Mutating a minibinder against the thioesterase YbgC

The target was the acyl-CoA thioester hydrolase YbgC.

Target sequence: MFSWPIRVYYEDTDAGGVVYHGQYLAFLERARTEMLRERGFHQQRLLEEQLGFVVRKLTIDYHHPARLDDLLEVRSEITDIRRASLTFTQTLMHKNGTLLCRAEVLVACVNISLMKPVALPESIVAEFKQ

Starting binder sequence: DREYEYRQTRRFRIGDRDFVLRATIVYREDDDGHARLTITFDFYDDNGNRFYPPELYRPLEFDVYAFLFALR

Structure prediction before any mutation:
């Protein structure tokens, strides 16, 4: 289980200090990026190799709002690995233990030049296959 | 208690071929204040074959984010 901290800033919130529904997607995306980076899969390097990860489907269940200056934790794991796609299961937790939201994110591995799905690099599959 | 469905379709031309990029957003909020958001991105060429043109994601992704901010 990978964990990434998030601090809620003014830019993340409306005038009442409540995080925008859309901003949660950014928190989750950052955590996915850092999860891959921790295992050596830097986004810039993958892009230089003409590989990209694009979201095909995302489902978020919102339970409690996050607010300005909250300290949050995104917990991420890869729960399904297909030939050309990954499924991430992610939870956003307040530091006090409250579940704020839960998401399932299906991403496709694509060749940017061909604009078509391609198989995941074997190194990624081996790293996250359990 | 709110329920929304938003669908945006963009047509693009690259060379002599047409492409369709579709985003579908379904948002539901129950009486307890819990909500579910589902976003699906679909991409097709003019023959109906699925493809992924990353350069075309940004405009549609931006429209999706603008819609999500309007919910608040």
């Amino acid at each position: 289980m990978f964990s990434w901290p998030i601090r809620v800033y003014y830019e993340d919130t409306d005038a009442g200090g409540v995080v925008y529904h859309g901003q949660y997607l950014a928190f989750l995306e950052r955590a996915r990026t850092e999860m891959l980076r921790e295992r050596g899969f830097h986004q810039q390097r993958l892009l230089e190799e003409q590989l990209g990860f694009v979201v095909r489907k995302l489902t978020i269940d919102y339970h409690h709002p996050a607010r300005l200056d909250d300290l949050l934790e995104v917990r991420s794991e890869i729960t399904d690995i297909r030939r050309a796609s990954l499924t991430f299961t992610q939870t956003l937790m307040h530091k006090n233990g409250t579940l704020l939201c839960r998401a399932e994110v299906l991403v496709a591995c694509v060749n940017i030049s061909l604009m078509k799905p391609v198989a995941l690099p074997e190194s990624i599959v081996a790293e996250f296959k359990q | 208690d709110r329920e929304y469905e938003y669908r945006q379709t963009r047509r693009f031309r690259i060379g002599d071929r047409d492409f369709v990029l579709r985003a579908t957003i379904v948002y539901r909020e129950d009486d307890d204040g819990h909500a579910r958001l589902t976003i699906t991105f679909d991409f097709y060429d003019d023959n109906g074959n699925r493809f992924y043109p990353p350069e075309l994601y940004r405009p549609l992704e931006f429209d999706v984010y603008a819609f999500l901010f309007a919910l608040r």

Nothing was measured in a lab: the structures were predicted, and each effect was judged by how the model rated the interface.

The first mutant was L37R/I39L/F51M, and the modelled interface deteriorated sharply. Binder L37 and I39, on the third strand, had made backbone hydrogen bonds to target I60 and L58, while loop residue F51 lay against target M115. The mutant could not be placed reliably. Burying arginine's charge near target Y62 may have been costly, and the starting design remained the template.

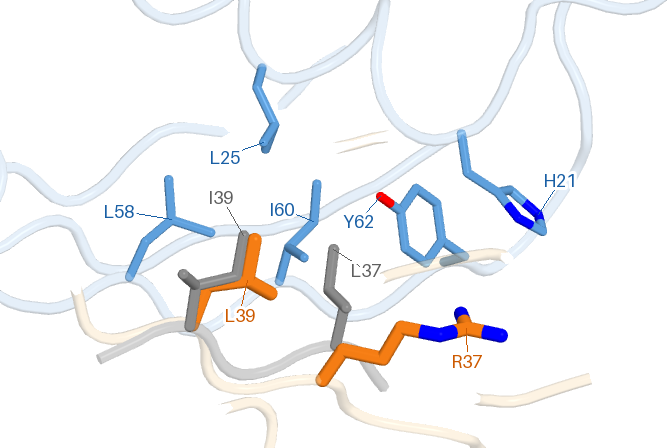
L37R and I39L, with old side chains in gray, new ones in orange, and target residues including L58, I60 and Y62 in blue. The close-ups each come from a single predicted structure, whose polar contacts are dashed; the text counts only contacts that most of the models share.

R36E/L37A/P53D left the modelled interface about the same and was not kept. Binder E36 replaced a salt bridge to target D61 with a pairing of like charges. A37 lost contact with target Y62 but preserved the backbone bond to I60, suggesting that strand pairing mattered more here than either side chain.

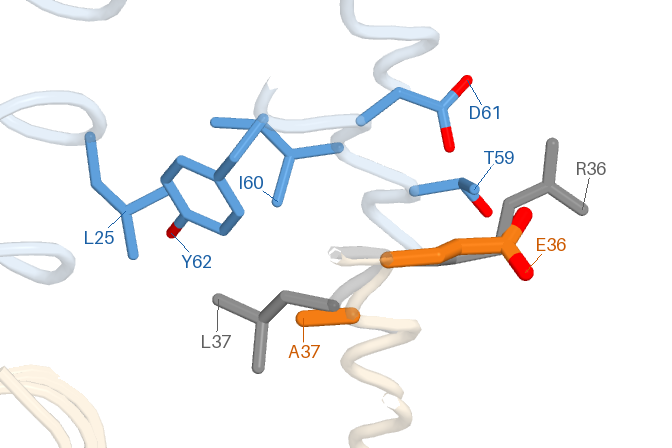
L37A and R36E beside target T59, I60, D61 and Y62.

With I14R/H34S/T38V, the modelled interface improved, making this the new template. Binder R14, on the first strand, settled against target M115, which isoleucine had only grazed. On the third strand, S34 eased away from target H63, V38 stayed at the fringe, and the unchanged R36 gained packing with target D61. No single mutation could be credited.

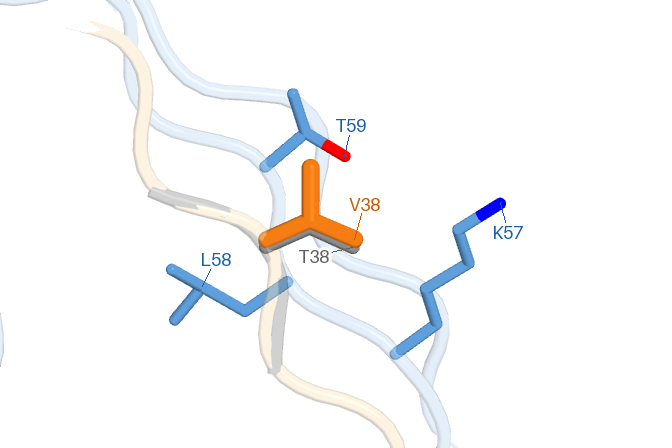
T38V alongside target K57, L58 and T59.

R14E/P54L made little difference to the modelled interface, so the template stood. Binder E14 lost the contact with target M115, and position 54, in the helix, exchanged M115 for target I112. One hydrophobic contact may have substituted for another.

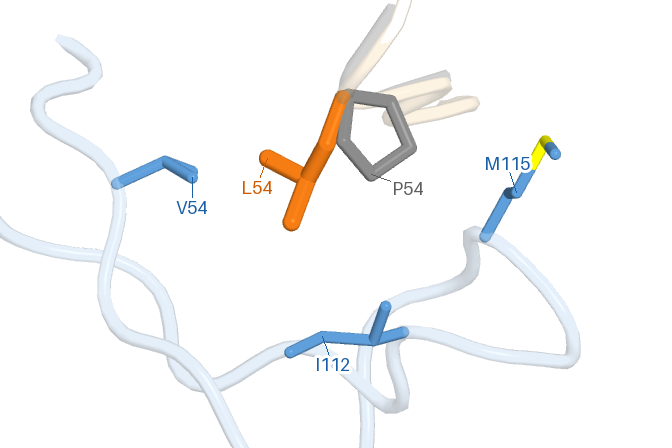
P54L near target V54, I112 and M115.

Next came Y52A/Y57Q/R72Q, and the modelled interface improved. Binder A52 gave up the tyrosine's broad packing around target V54, R56 and V110. In the helix, however, Q57 hydrogen-bonded to the backbone of target V55, P54 met target V54, and R58 formed a salt bridge with target E29. At the binder's tail, Q72 hydrogen-bonded to target D14, V19 and H21. Glutamine both donates and accepts hydrogen bonds, which probably suited these sites. All three mutations entered the template.

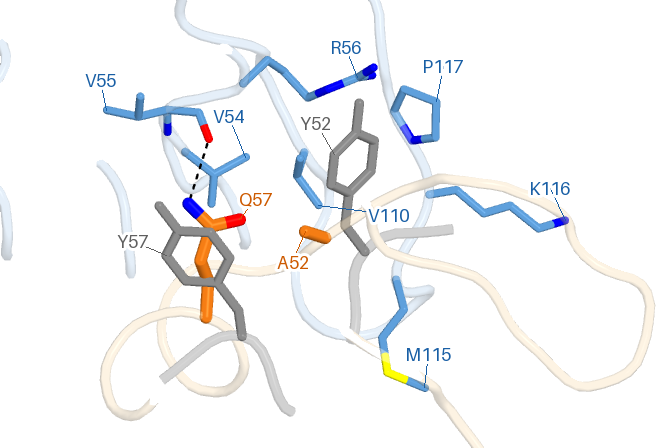
Y52A and Y57Q with target V54, V55, R56, V110 and M115.

F41N/P54V/Y65V caused the modelled interface to deteriorate greatly. Binder N41 kept its strand pairing with target R56 but lost the ring that had rested on V55. In the helix, V54 let go of target V54 and I112, and V65 no longer reached target L25. The binder shifted, plausibly because so much hydrophobic packing vanished together.

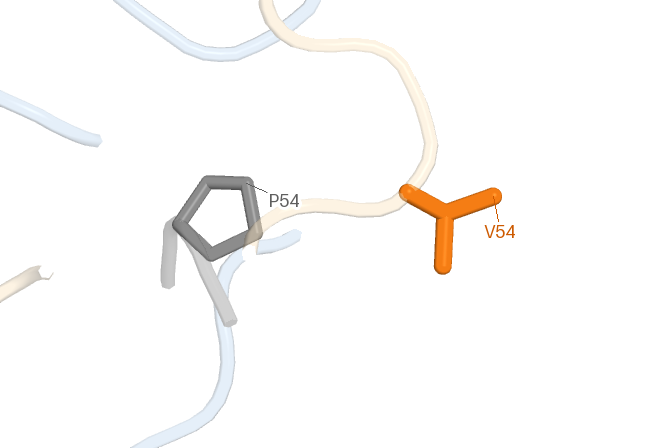
P54V, with the old binder laid onto the new pose.

The modelled interface also deteriorated with Q57N/Q72E. Binder N57, a carbon shorter than glutamine, lost the hydrogen bond to target V55. E72 still bonded to target H21 but placed a negative charge beside D14. Either lost reach or repulsion could have been responsible.

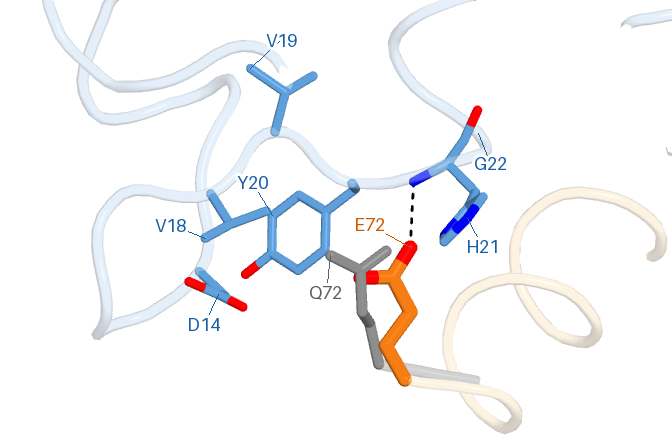
Q72E among target D14, V19, Y20 and H21.

S34I/L56W made the modelled interface deteriorate. Binder I34 only brushed target Y62 and H63, while W56 in the helix gained packing against target M115. Farther along, binder L68 lost touch with target L25, so the bulky tryptophan may have disturbed how the helix sat.

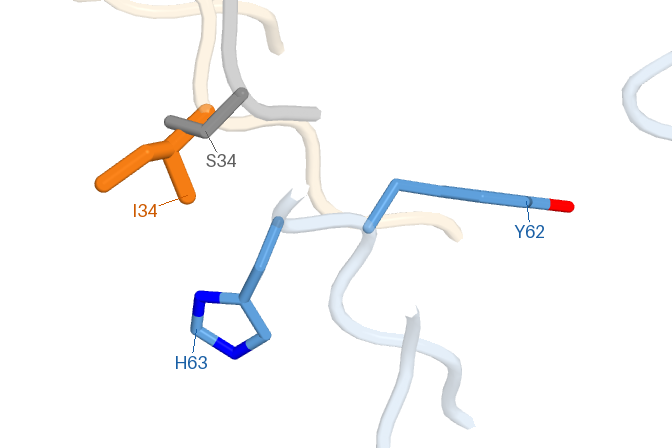
S34I next to target Y62 and H63.

With Y27T/A35Y/Y65V, the modelled interface deteriorated severely, and no dependable placement emerged. In the template, binder Y27 on the second strand had hydrogen-bonded to target H21, A35 had sat against target Y62, and Y65 had covered target L25. Crowding at position 35 was one possible cause, alongside the removal of the two tyrosines.

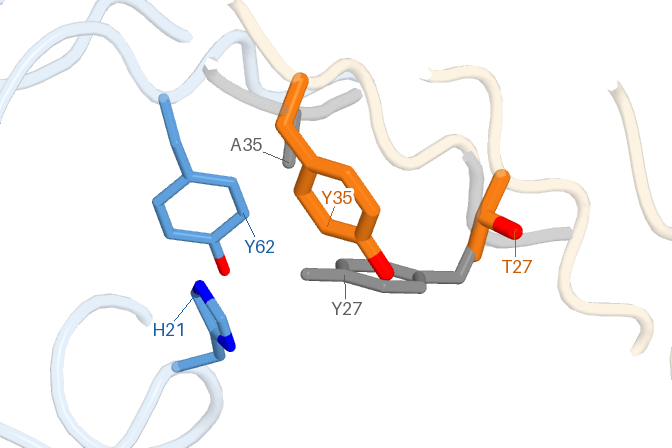
A35Y and Y27T with target H21 and Y62.

F19Y/R36K/P54E followed, and the modelled interface deteriorated. Binder Y19 reached target M115 from the second strand, but K36 lost the salt bridge to target D61, and E54 lost the packing on target V54 and I112. Since that salt bridge had seemed dispensable earlier, a charge beside the hydrophobic patch was the likelier problem.

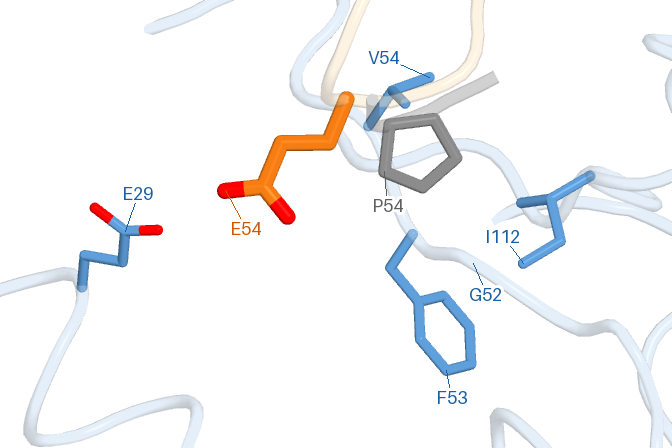
P54E near target F53, V54 and I112.

Under S34V/R36N/D42L, the modelled interface held steady, and the template was retained. All three mutations lay on the binder's third strand. N36 exchanged the salt bridge with target D61 for a hydrogen bond, apparently an adequate replacement, while V34 and L42 made only glancing contact.

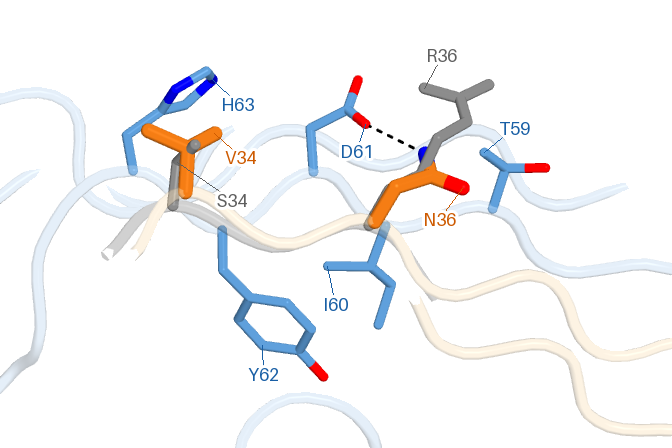
R36N and S34V opposite target D61, Y62 and H63.

Y27I/A35P/F41W led the modelled interface to deteriorate markedly. Binder I27 could not hydrogen-bond to target H21 as tyrosine had, and Q72 lost its bonds to target D14 and V19. W41 added packing on target L58. P35 kept a backbone bond to target Y62, although proline lacks an amide hydrogen and generally fits strands poorly. The disrupted polar network may have contributed.

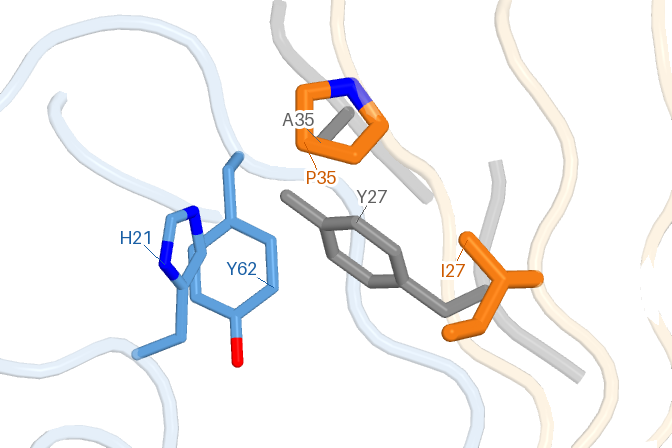
A35P and Y27I beside target H21 and Y62.

After A52Q/Q57M, the modelled interface deteriorated steeply. Binder Q52 picked up contacts with target R56 and P117, but M57 made no lasting contact, and P54 slipped from target V54 to M115. Methionine cannot reproduce glutamine's hydrogen bond to the target V55 backbone, a likely cost, though the larger residue at 52 could also have interfered.

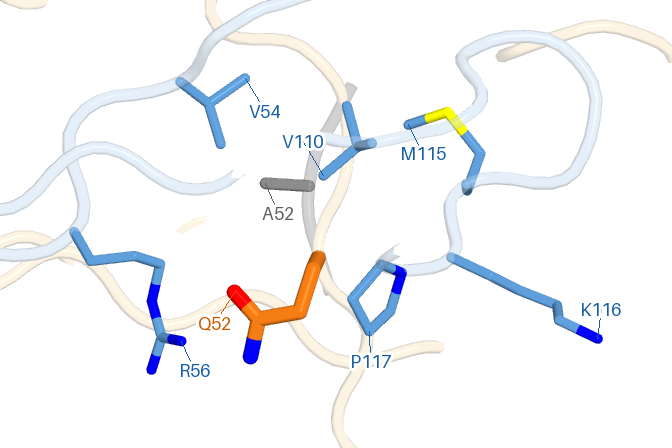
A52Q amid target R56, V110, M115 and P117.

For F19R/A35E/T40V, the modelled interface deteriorated heavily, leaving the binder's position uncertain. Binder F19 and T40 had made little or no target contact, whereas A35 had paired with target Y62. Glutamate may have fitted that spot badly, or arginine at 19 may have upset the binder's own fold.

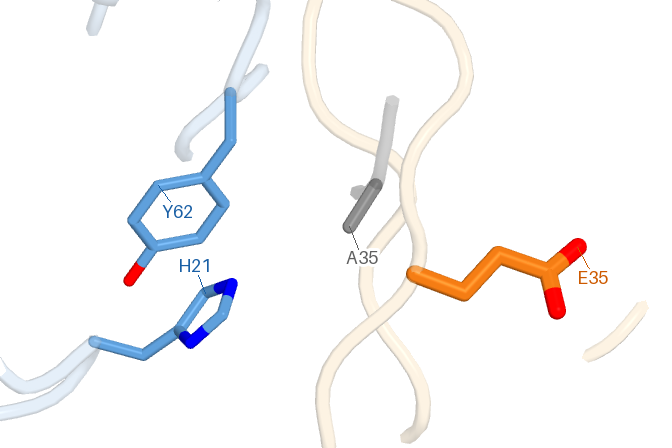
A35E near target H21 and Y62, with the mutant laid onto the template's pose.

F19A/I39M/L68A saw the modelled interface deteriorate. Binder M39 gained packing on target L25 and L58, but shortening L68 removed its contacts with target G22 and L25. The hydrogen bonds from binder Y27 to target H21 and from binder Q72 to target D14 also disappeared, and these losses seemingly outweighed the gain.

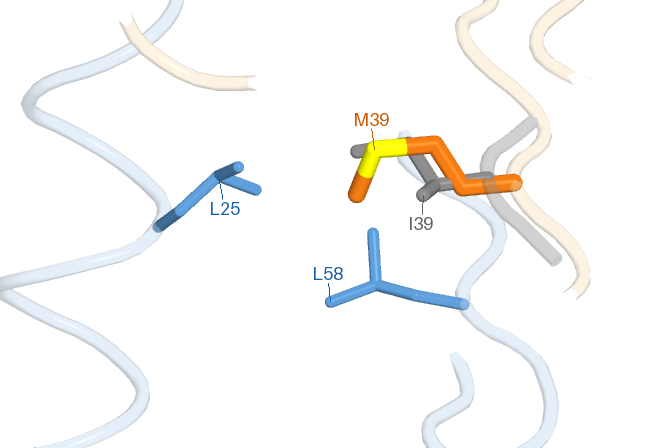
I39M with target L25 and L58.

With F51V/P53S, the modelled interface improved, and both loop mutations joined the template. Binder V51 largely withdrew from target M115, S53 lay against it as proline had, and R14 lost its packing there. These contacts did not explain the improvement.

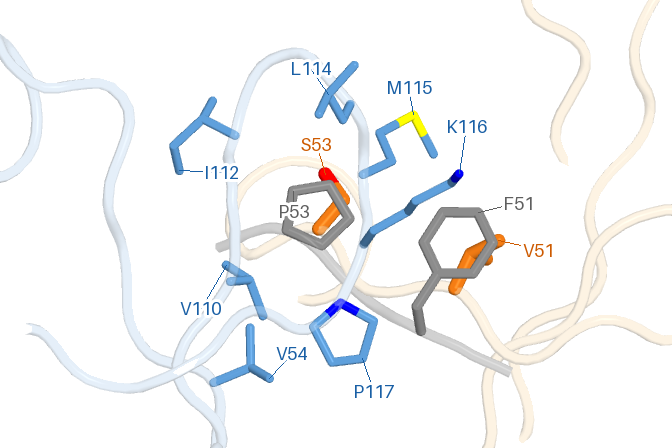
P53S and F51V near target V110, M115, K116 and P117.

R50E/Y65D/F69R left the modelled interface essentially unchanged and was not adopted. Binder E50 turned a like-charge encounter with target R56 into a salt bridge, and R69 stayed against target Y20 while hydrogen-bonding to Q23. Meanwhile, binder positions 65 and 68 lost their packing on target L25. Polar gains and hydrophobic losses may have cancelled.

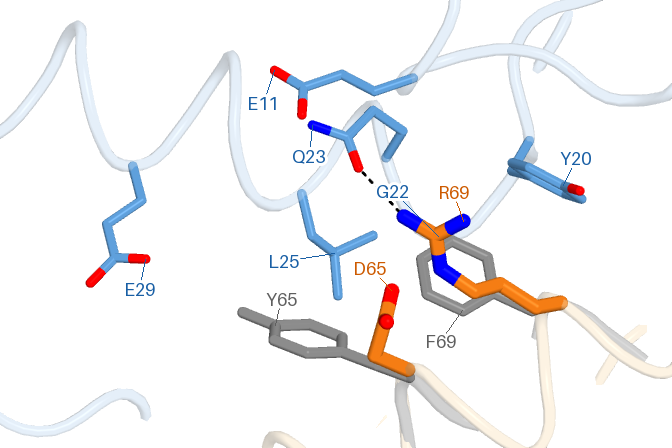
F69R and Y65D facing target Y20, G22, Q23 and L25.

The best design carried I14R/H34S/T38V/F51V/Y52A/P53S/Y57Q/R72Q. Its modelled interface had improved greatly over the start and was predicted with confidence.

Final binder sequence: DREYEYRQTRRFRRGDRDFVLRATIVYREDDDGSARLVITFDFYDDNGNRVASPELQRPLEFDVYAFLFALQ

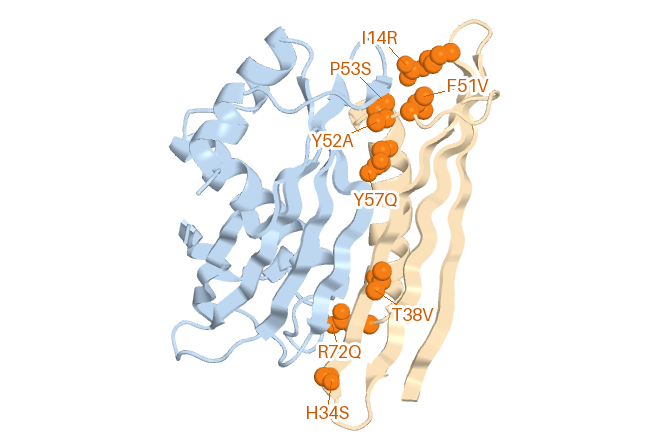
The final complex, with the target in pale blue, the binder in pale orange, and side chains that differ from the start as orange spheres.

Against YbgC, the predictions favored a strand paired with the target's backbone, joining binder positions 35, 37, 39 and 41 to target Y62, I60, L58 and R56. The best design had alanine at 35 and hydrophobic side chains at the others. Every replacement of A35 came with a large deterioration, though always alongside other mutations. Position 36 was more forgiving and did not appear to need its salt bridge.

They also favored glutamine at binder positions 57 and 72, the former reaching the target V55 backbone and the latter target D14, V19 and H21. Mutants that replaced either glutamine, or binder Y27 near target H21, all fared worse, although none isolated the effect. Around these polar contacts, the preferred design had small residues at binder positions 51 to 53, a nonpolar residue at 54 against target V54 and I112, and Y65, L68 and F69 over target Y20, G22 and L25. The rings at 65 and 69 were replaceable in a mutant that gained polar contacts.

The choices to avoid, as far as these combined mutations showed, were arginine at binder position 37, acids at 54 or 72, tryptophan at 56, and stripping hydrophobic packing without compensation. Extra packing alone was a poor guide: several mutants gained it while losing hydrogen bonds, and their modelled interfaces deteriorated.